User: The target is the addiction module toxin RelE from Sphingomonadaceae: MRQIEWMGSSKEDLMDMPEDVRGVFGHGLYLAQEGQRHTNAKPYGSNIELIERHDGDTYRCIYSVNIGDDIYVLHAFQKKSTSGIAVPKHVKATIDARFKAAKLLAAAKKAQSKQDI
The starting minibinder is: SAEEIRAVAEDLVANVNLKDPDDIRNVIRKLGILFNYLLSITKPDDPEAQRVARSMRAMYKEMKEAYPAAQ

A model of the two together, with the target as the first chain:
């Protein structure tokens, strides 16, 4: 079973979400650990996003499955229901930075496995 | 690169949840992984990479000493 690596504050951010949202995202990540994908999962570039609506707000969880042997959770965040407000530029920047960091950690873990021989 | 590894390590420390011993333990584990990786790719004739390695070693030791209960 693939393990979950939480990038940055992503674990705390997801744990701060409403219980119903945490349950949906937790199940989606569990399916990813089994090599499956939640039916509501959508592509986000080379990564995967889960989306859940709750109490007028939209919650999103971005994770990667293709950079190593583990699942890397890049960002979990809330987008409030507002008219006309686009996804903030800093959210995209956070995801991009954490994806780069996740790739580096995956490479480091691969190198460590060779050392442990 | 060494600077990319350092940037990841610094971000891990900056975002650690100090009220969660499991998070502290995971950050210490990740720092160790990144430090060993940097050592594995660092040559003696690369003084910038050597300086980064010393900085990361200090970061790792500081975390372990500050949070012994998270061991």
């Amino acid at each position: 079973m693939r393990q979950i690596e939480w990038m940055g504050s992503s674990k705390e951010d997801l744990m701060d979400m409403p219980e119903d949202v945490r349950g949906v995202f937790g199940h989606g990540l569990y399916l990813a650990q089994e090599g499956q994908r939640h039916t509501n999962a959508k592509p986000y570039g080379s990564n995967i996003e889960l989306i859940e609506r709750h109490d007028g707000d939209t919650y999103r969880c971005i994770y990667s499955v293709n950079i190593g042997d583990d699942i890397y959770v890049l960002h979990a965040f809330q987008k409030k229901s507002t008219s006309g407000i686009a996804v903030p530029k800093h959210v995209k920047a956070t995801i991009d930075a954490r994806f780069k960091a996740a790739k580096l950690l995956a490479a480091a873990k691969k190198a460590q496995s060779k050392q442990d021989i | 690169s060494a600077e990319e590894i350092r940037a990841v390590a610094e971000d891990l420390v900056a975002n650690v949840n100090l009220k969660d011993p499991d998070d502290i333990r995971n950050v210490i584990r990740k720092l160790g992984i990144l430090f060993n990786y940097l050592l594995s790719i660092t040559k003696p004739d690369d003084p910038e990479a050597q300086r980064v390695a010393r900085s990361m070693r200090a970061m790792y030791k500081e975390m372990k000493e500050a949070y012994p209960a998270a061991q």
Where do they meet?

Advisor: The binder's first two helices lie against the target's helical stretch from K100 to Q115 and reach its strand residues E5 and W6. All structures and binding outcomes here are predictions from modelled complexes, not measurements.

User: The first step is I5M+Y37L. Binder I5 touches target L104, and Y37 covers L104, A107, A108 and A111. Where does this variant stand against the start?

Advisor: Far behind in predicted binding, with no reliable placement on the target. Leucine may cover the alanine-rich patch less well than a ring, though I5M could also contribute.

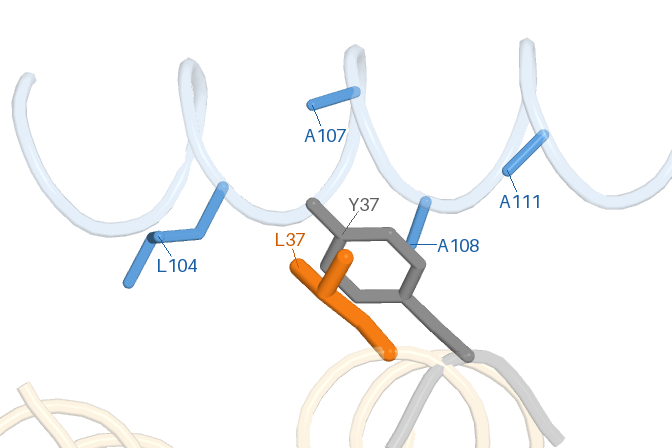
Y37L beside target L104, A107, A108 and A111, with the old side chain gray, the new one orange and target residues blue. In every panel, a dashed line is a polar contact in that particular model; the discussion ignores those that don't recur across predictions.

User: Binder R29 forms a salt bridge with target E5, near K109, while N36 grazes Q112. Predict the consequence of R29E+N36L.

Advisor: Probably weaker engagement. L36 rests against Q112, and binder R57 reaches Q112 and Q115, but E29 holds no lasting contact. Putting an acid near E5 may cost more than those gains return.

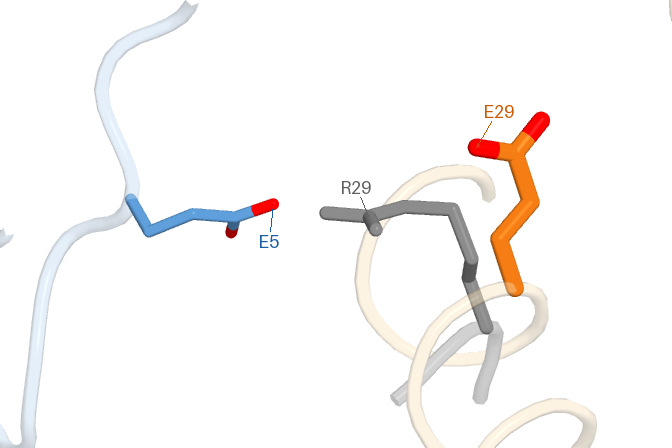
R29E beside target E5.

User: Suppose D11E+Y37E were present. Binder D11 has no regular partner, and Y37 covers the L104 patch. Would the binder be poorer?

Advisor: Yes, it is predicted to be poorer, and its position becomes uncertain. A charged glutamate likely suits that nonpolar patch badly.

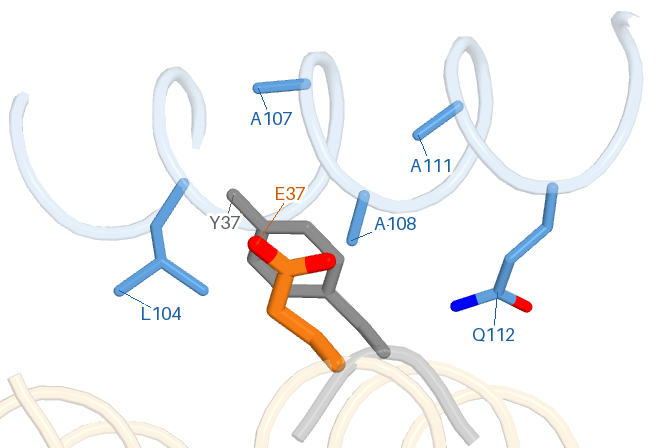
Y37E with target L104, A107, A108, A111 and Q112.

User: Say what R29Q+L34H does to the interaction. Binder R29 pairs with target E5, and L34 leans on L105.

Advisor: It loosens the predicted interaction greatly, leaving no dependable binding mode. Losing the charge pair or bringing a polar ring against leucine could each be responsible.

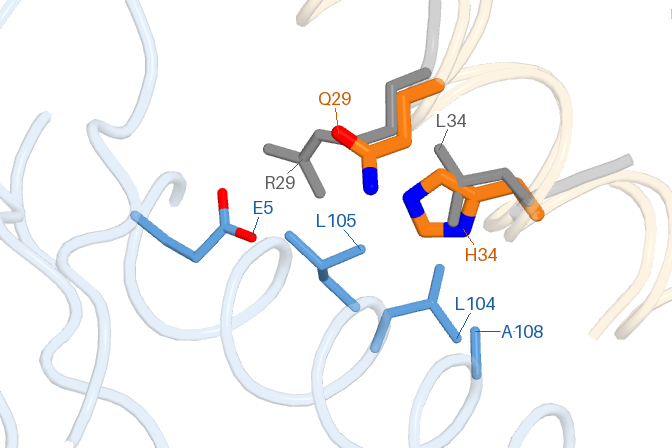
L34H and R29Q with target E5, L104, L105 and A108.

User: Binder V8 nestles against target A101 and L104, while N15 has no lasting contact. Any penalty from V8R+N15L?

Advisor: Yes, a large predicted penalty, with no settled docking. Arginine is probably too long and charged for valine's nonpolar spot.

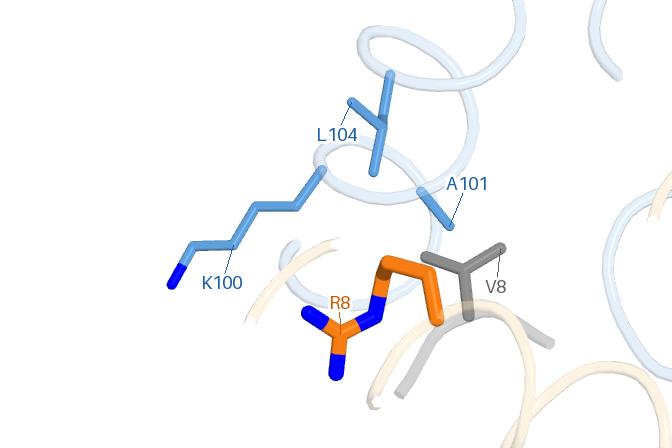
V8R with target K100, A101 and L104.

User: Binder K30 pairs with target E5, hydrogen-bonds to the W6 backbone and touches L105. S40 brushes Q115. Where does K30Y+S40N stand?

Advisor: Behind the start, by prediction. Y30 hydrogen-bonds to E5 and still touches L105, while N40 bonds to Q115 and binder N17 to target E12. These apparently cannot replace the salt bridge and backbone bond.

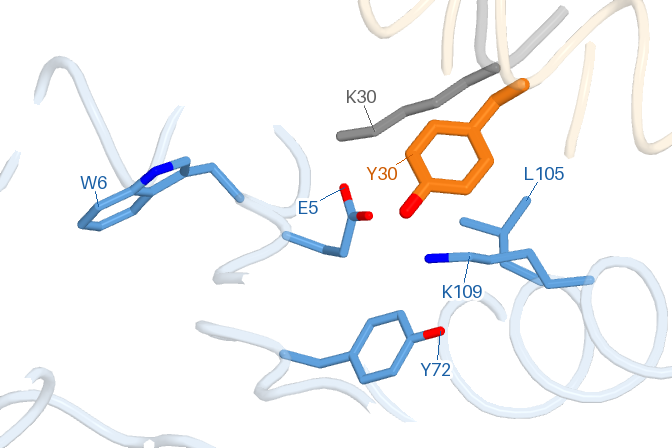
K30Y with target E5, W6, Y72, L105 and K109.

User: Binder E4 makes a salt bridge with target K100, and N15 is unengaged. What do you predict for E4R+N15R?

Advisor: Probably much weaker engagement, with no clear bound arrangement. R4 may repel K100, although R15's share is unknown.

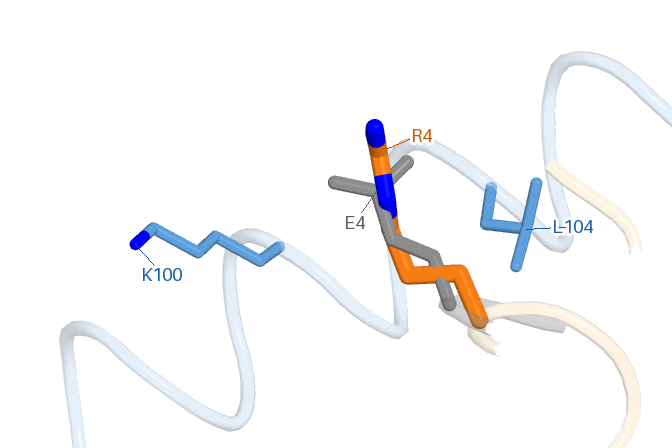
E4R with target K100 and L104.

User: Suppose N15V+Y37N replaces the binder's free N15 and the ring lying over target L104 and the alanines. Is it a poorer binder?

Advisor: Yes, far poorer in the prediction, and it cannot be placed with confidence. Every Y37 replacement has fared badly, suggesting the broad ring matters, though each came with another mutation.

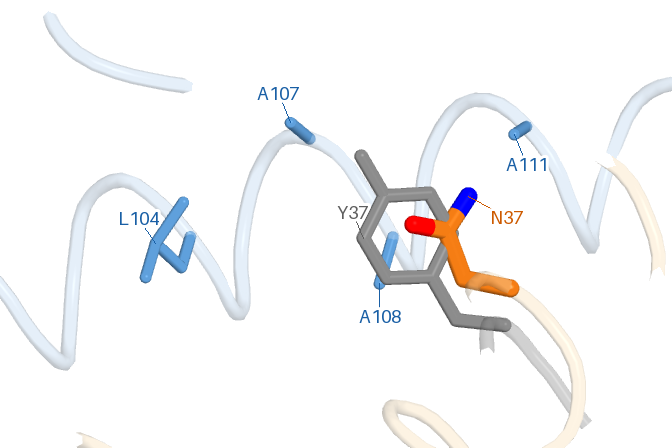
Y37N with target L104, A107, A108 and A111.

User: Binder S1 has no steady partner, while K30 engages target E5, W6 and L105. What does S1M+K30R do?

Advisor: It tightens the predicted interaction and becomes the best design so far. R30 keeps all of lysine's contacts, M1 grazes L104, and binder I33 and L34 add contacts with Q112 and L104, respectively. Arginine may bridge E5 and the W6 backbone more comfortably, but neither mutation is isolated.

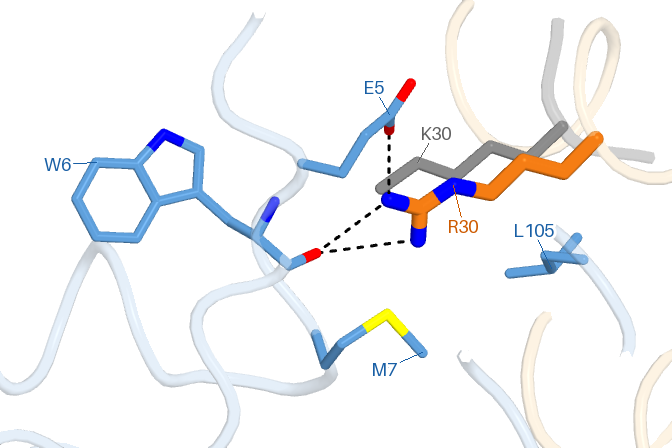
K30R with target E5, W6, M7 and L105.

User: On that design, binder N17 brushes target E12, and L34 touches L104 and L105. Any penalty from N17F+L34Q?

Advisor: Yes, a penalty is predicted. F17 skims S9 and E12, while Q34 keeps both leucines and bonds to the A101 backbone. The binder shifts, gaining contacts around A97 to K100, but its I5 and V8 leave L104, and I33 leaves K109. A polar residue at 34 may unsettle the nonpolar fit.

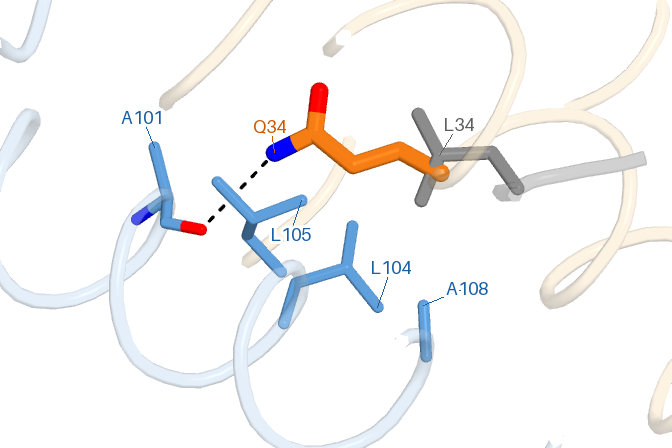
L34Q with target A101, L104, L105 and A108.

User: Binder L12 has no regular target contact, and D23 sits near the like-charged target E12. Where does L12S+D23E stand against the best design so far?

Advisor: Far ahead in predicted binding, so it takes over. E23 lies against target K11 and forms a salt bridge, plausibly thanks to its longer reach. Binder N15 meets G8 and S9, and E4 pairs with K100, while V8 and L34 lose L104. S12 stays unengaged, though it could help indirectly.

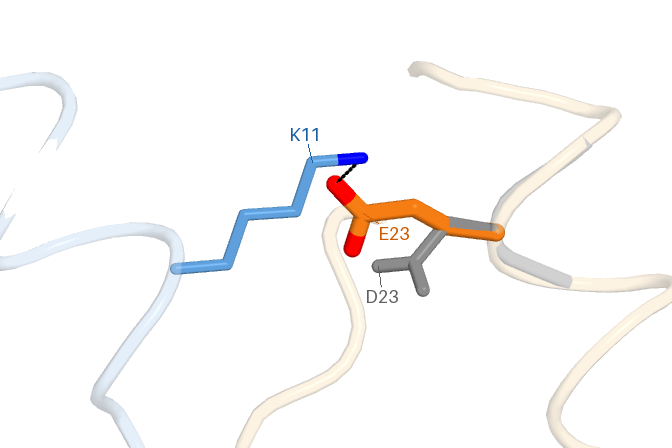
D23E beside target K11, with the old binder laid onto the new pose.

User: Binder M56 and R57, in the third helix, make no lasting target contact. Predict the consequence of M56L+R57Q.

Advisor: Probably no change in engagement, so neither is kept. Both remain off the interface, which likely explains it, although binder L34 loses touch with L105.

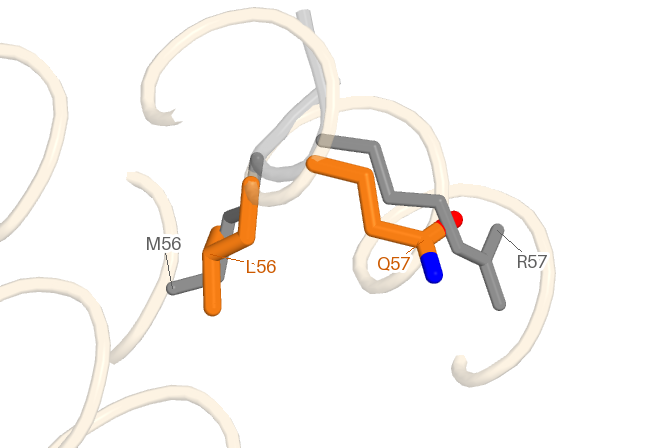
R57Q and M56L, with no target residue close enough to draw.

User: Binder E4 pairs with target K100, and V8 touches A101. Would E4A+V8I make a poorer binder?

Advisor: No, it is predicted to be about as good, and is not carried forward. A4 only grazes L104, while I8 touches both A101 and L104. Either the added nonpolar contact offsets the lost salt bridge, or that bridge matters little.

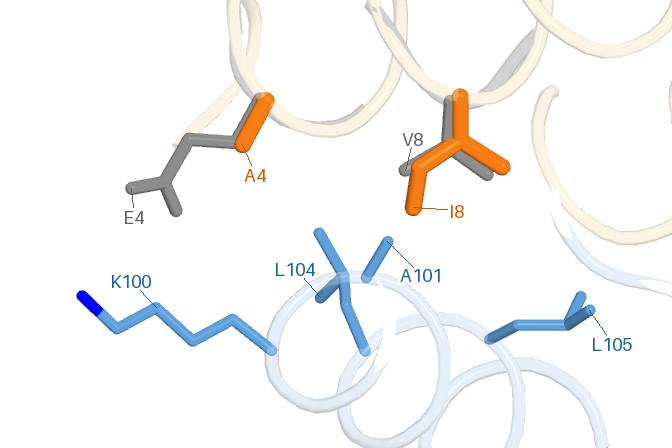
V8I and E4A with target K100, A101, L104 and L105.

User: Binder M1 lightly touches target L104, as D20 does K11. Say what M1F+D20W does.

Advisor: It loosens the predicted interaction sharply. F1 finds no partner, and W20 rests on target E12. Binder V8 regains L104, but E4 loses its bridge to K100. Removing an acid near K11 may hurt, though the contacts hardly explain so large a drop.

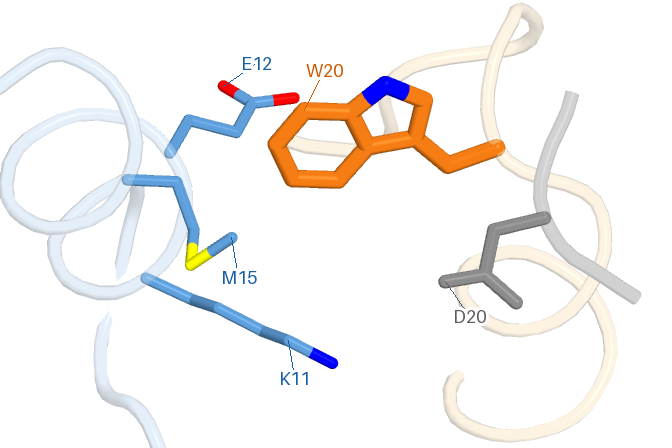
D20W with target K11, E12 and M15.

User: Binder I5 sits against target L104, and R30 holds E5, W6 and L105. Any penalty from I5W+R30W?

Advisor: Yes, a heavy predicted one, with no trustworthy placement. Tryptophan may crowd either site, and like tyrosine at 30, it offers E5 no positive charge.

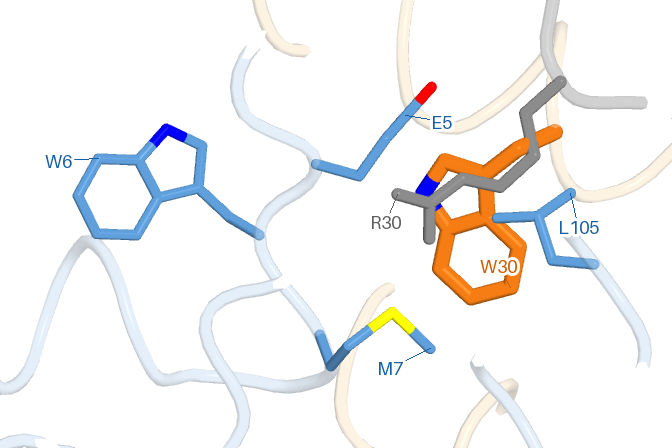
R30W with target E5, W6, M7 and L105.

User: Binder D11 skims target G8, and R29 pairs with E5. Where does D11P+R29A stand?

Advisor: Far behind the best design so far in predicted binding, without a definite docking. Proline probably disrupts the first helix, and alanine cannot form the salt bridge.

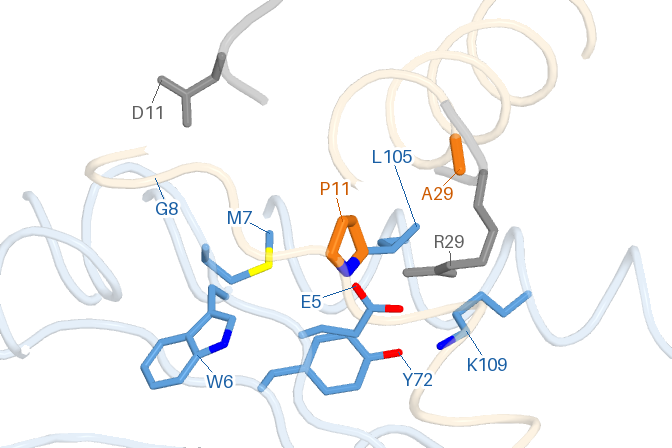
R29A and D11P with target E5, W6, M7, G8, Y72, L105 and K109, the variant laid onto the earlier design's pose.

User: Binder M1 grazes target L104, and S40 has no steady partner. What do you predict for M1H+S40G?

Advisor: Probably no change in engagement, so it is not kept. Neither new residue engages the target, suggesting M1 adds little. Binder R29 loses its bridge to E5 but also its closeness to the like-charged K109, which may balance out.

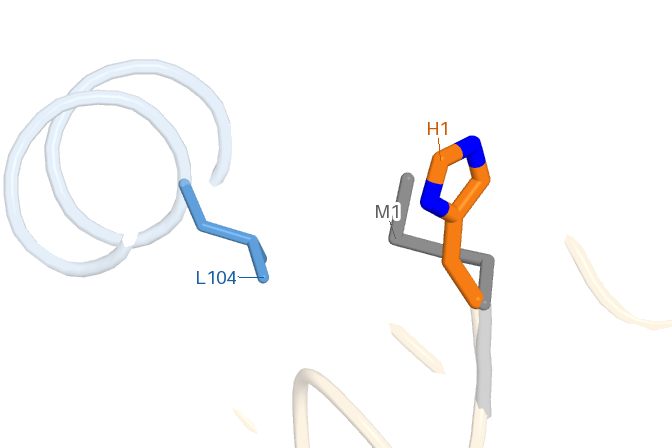
M1H beside target L104.

User: Which design is best overall, and what does this target want?

Advisor: The best carries S1M+L12S+D23E+K30R. It is predicted to bind far better than the start, with a confidently modelled interface: MAEEIRAVAEDSVANVNLKDPDEIRNVIRRLGILFNYLLSITKPDDPEAQRVARSMRAMYKEMKEAYPAAQ

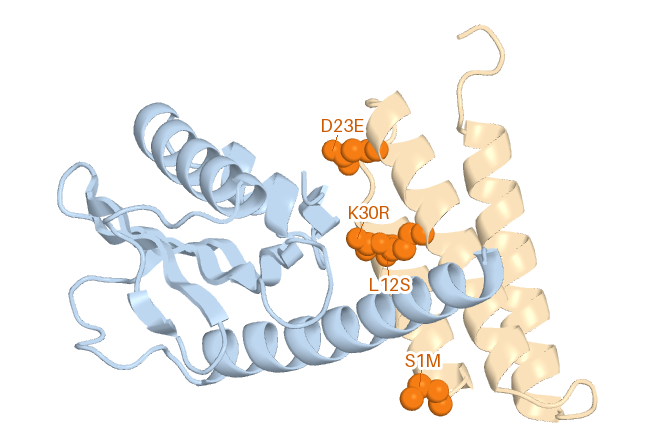
The whole final complex, target pale blue and binder pale orange, with side chains that differ from the start as orange spheres.

The predictions favor a nonpolar face against the target helix: binder I5 on L104, valine or isoleucine at 8 on A101, I33 along A108, K109 and Q112, L34 on L105, and the Y37 ring across L104 and the neighboring alanines.

Around that face, they favor complementary charges: arginine at binder 30 for target E5 and the W6 backbone, and glutamate at 23 for K11. R29 seems worth keeping, though its bridge to E5 can lapse, and E4's pairing with K100 looks replaceable. Binder positions 1, 40, 56 and 57 tolerate some change.

They disfavor polar or charged residues at binder 8, 34 and 37, a positive charge at 4, aromatic rings at 30 and proline in the first helix. Since the mutations all came in pairs, these individual preferences remain inferences.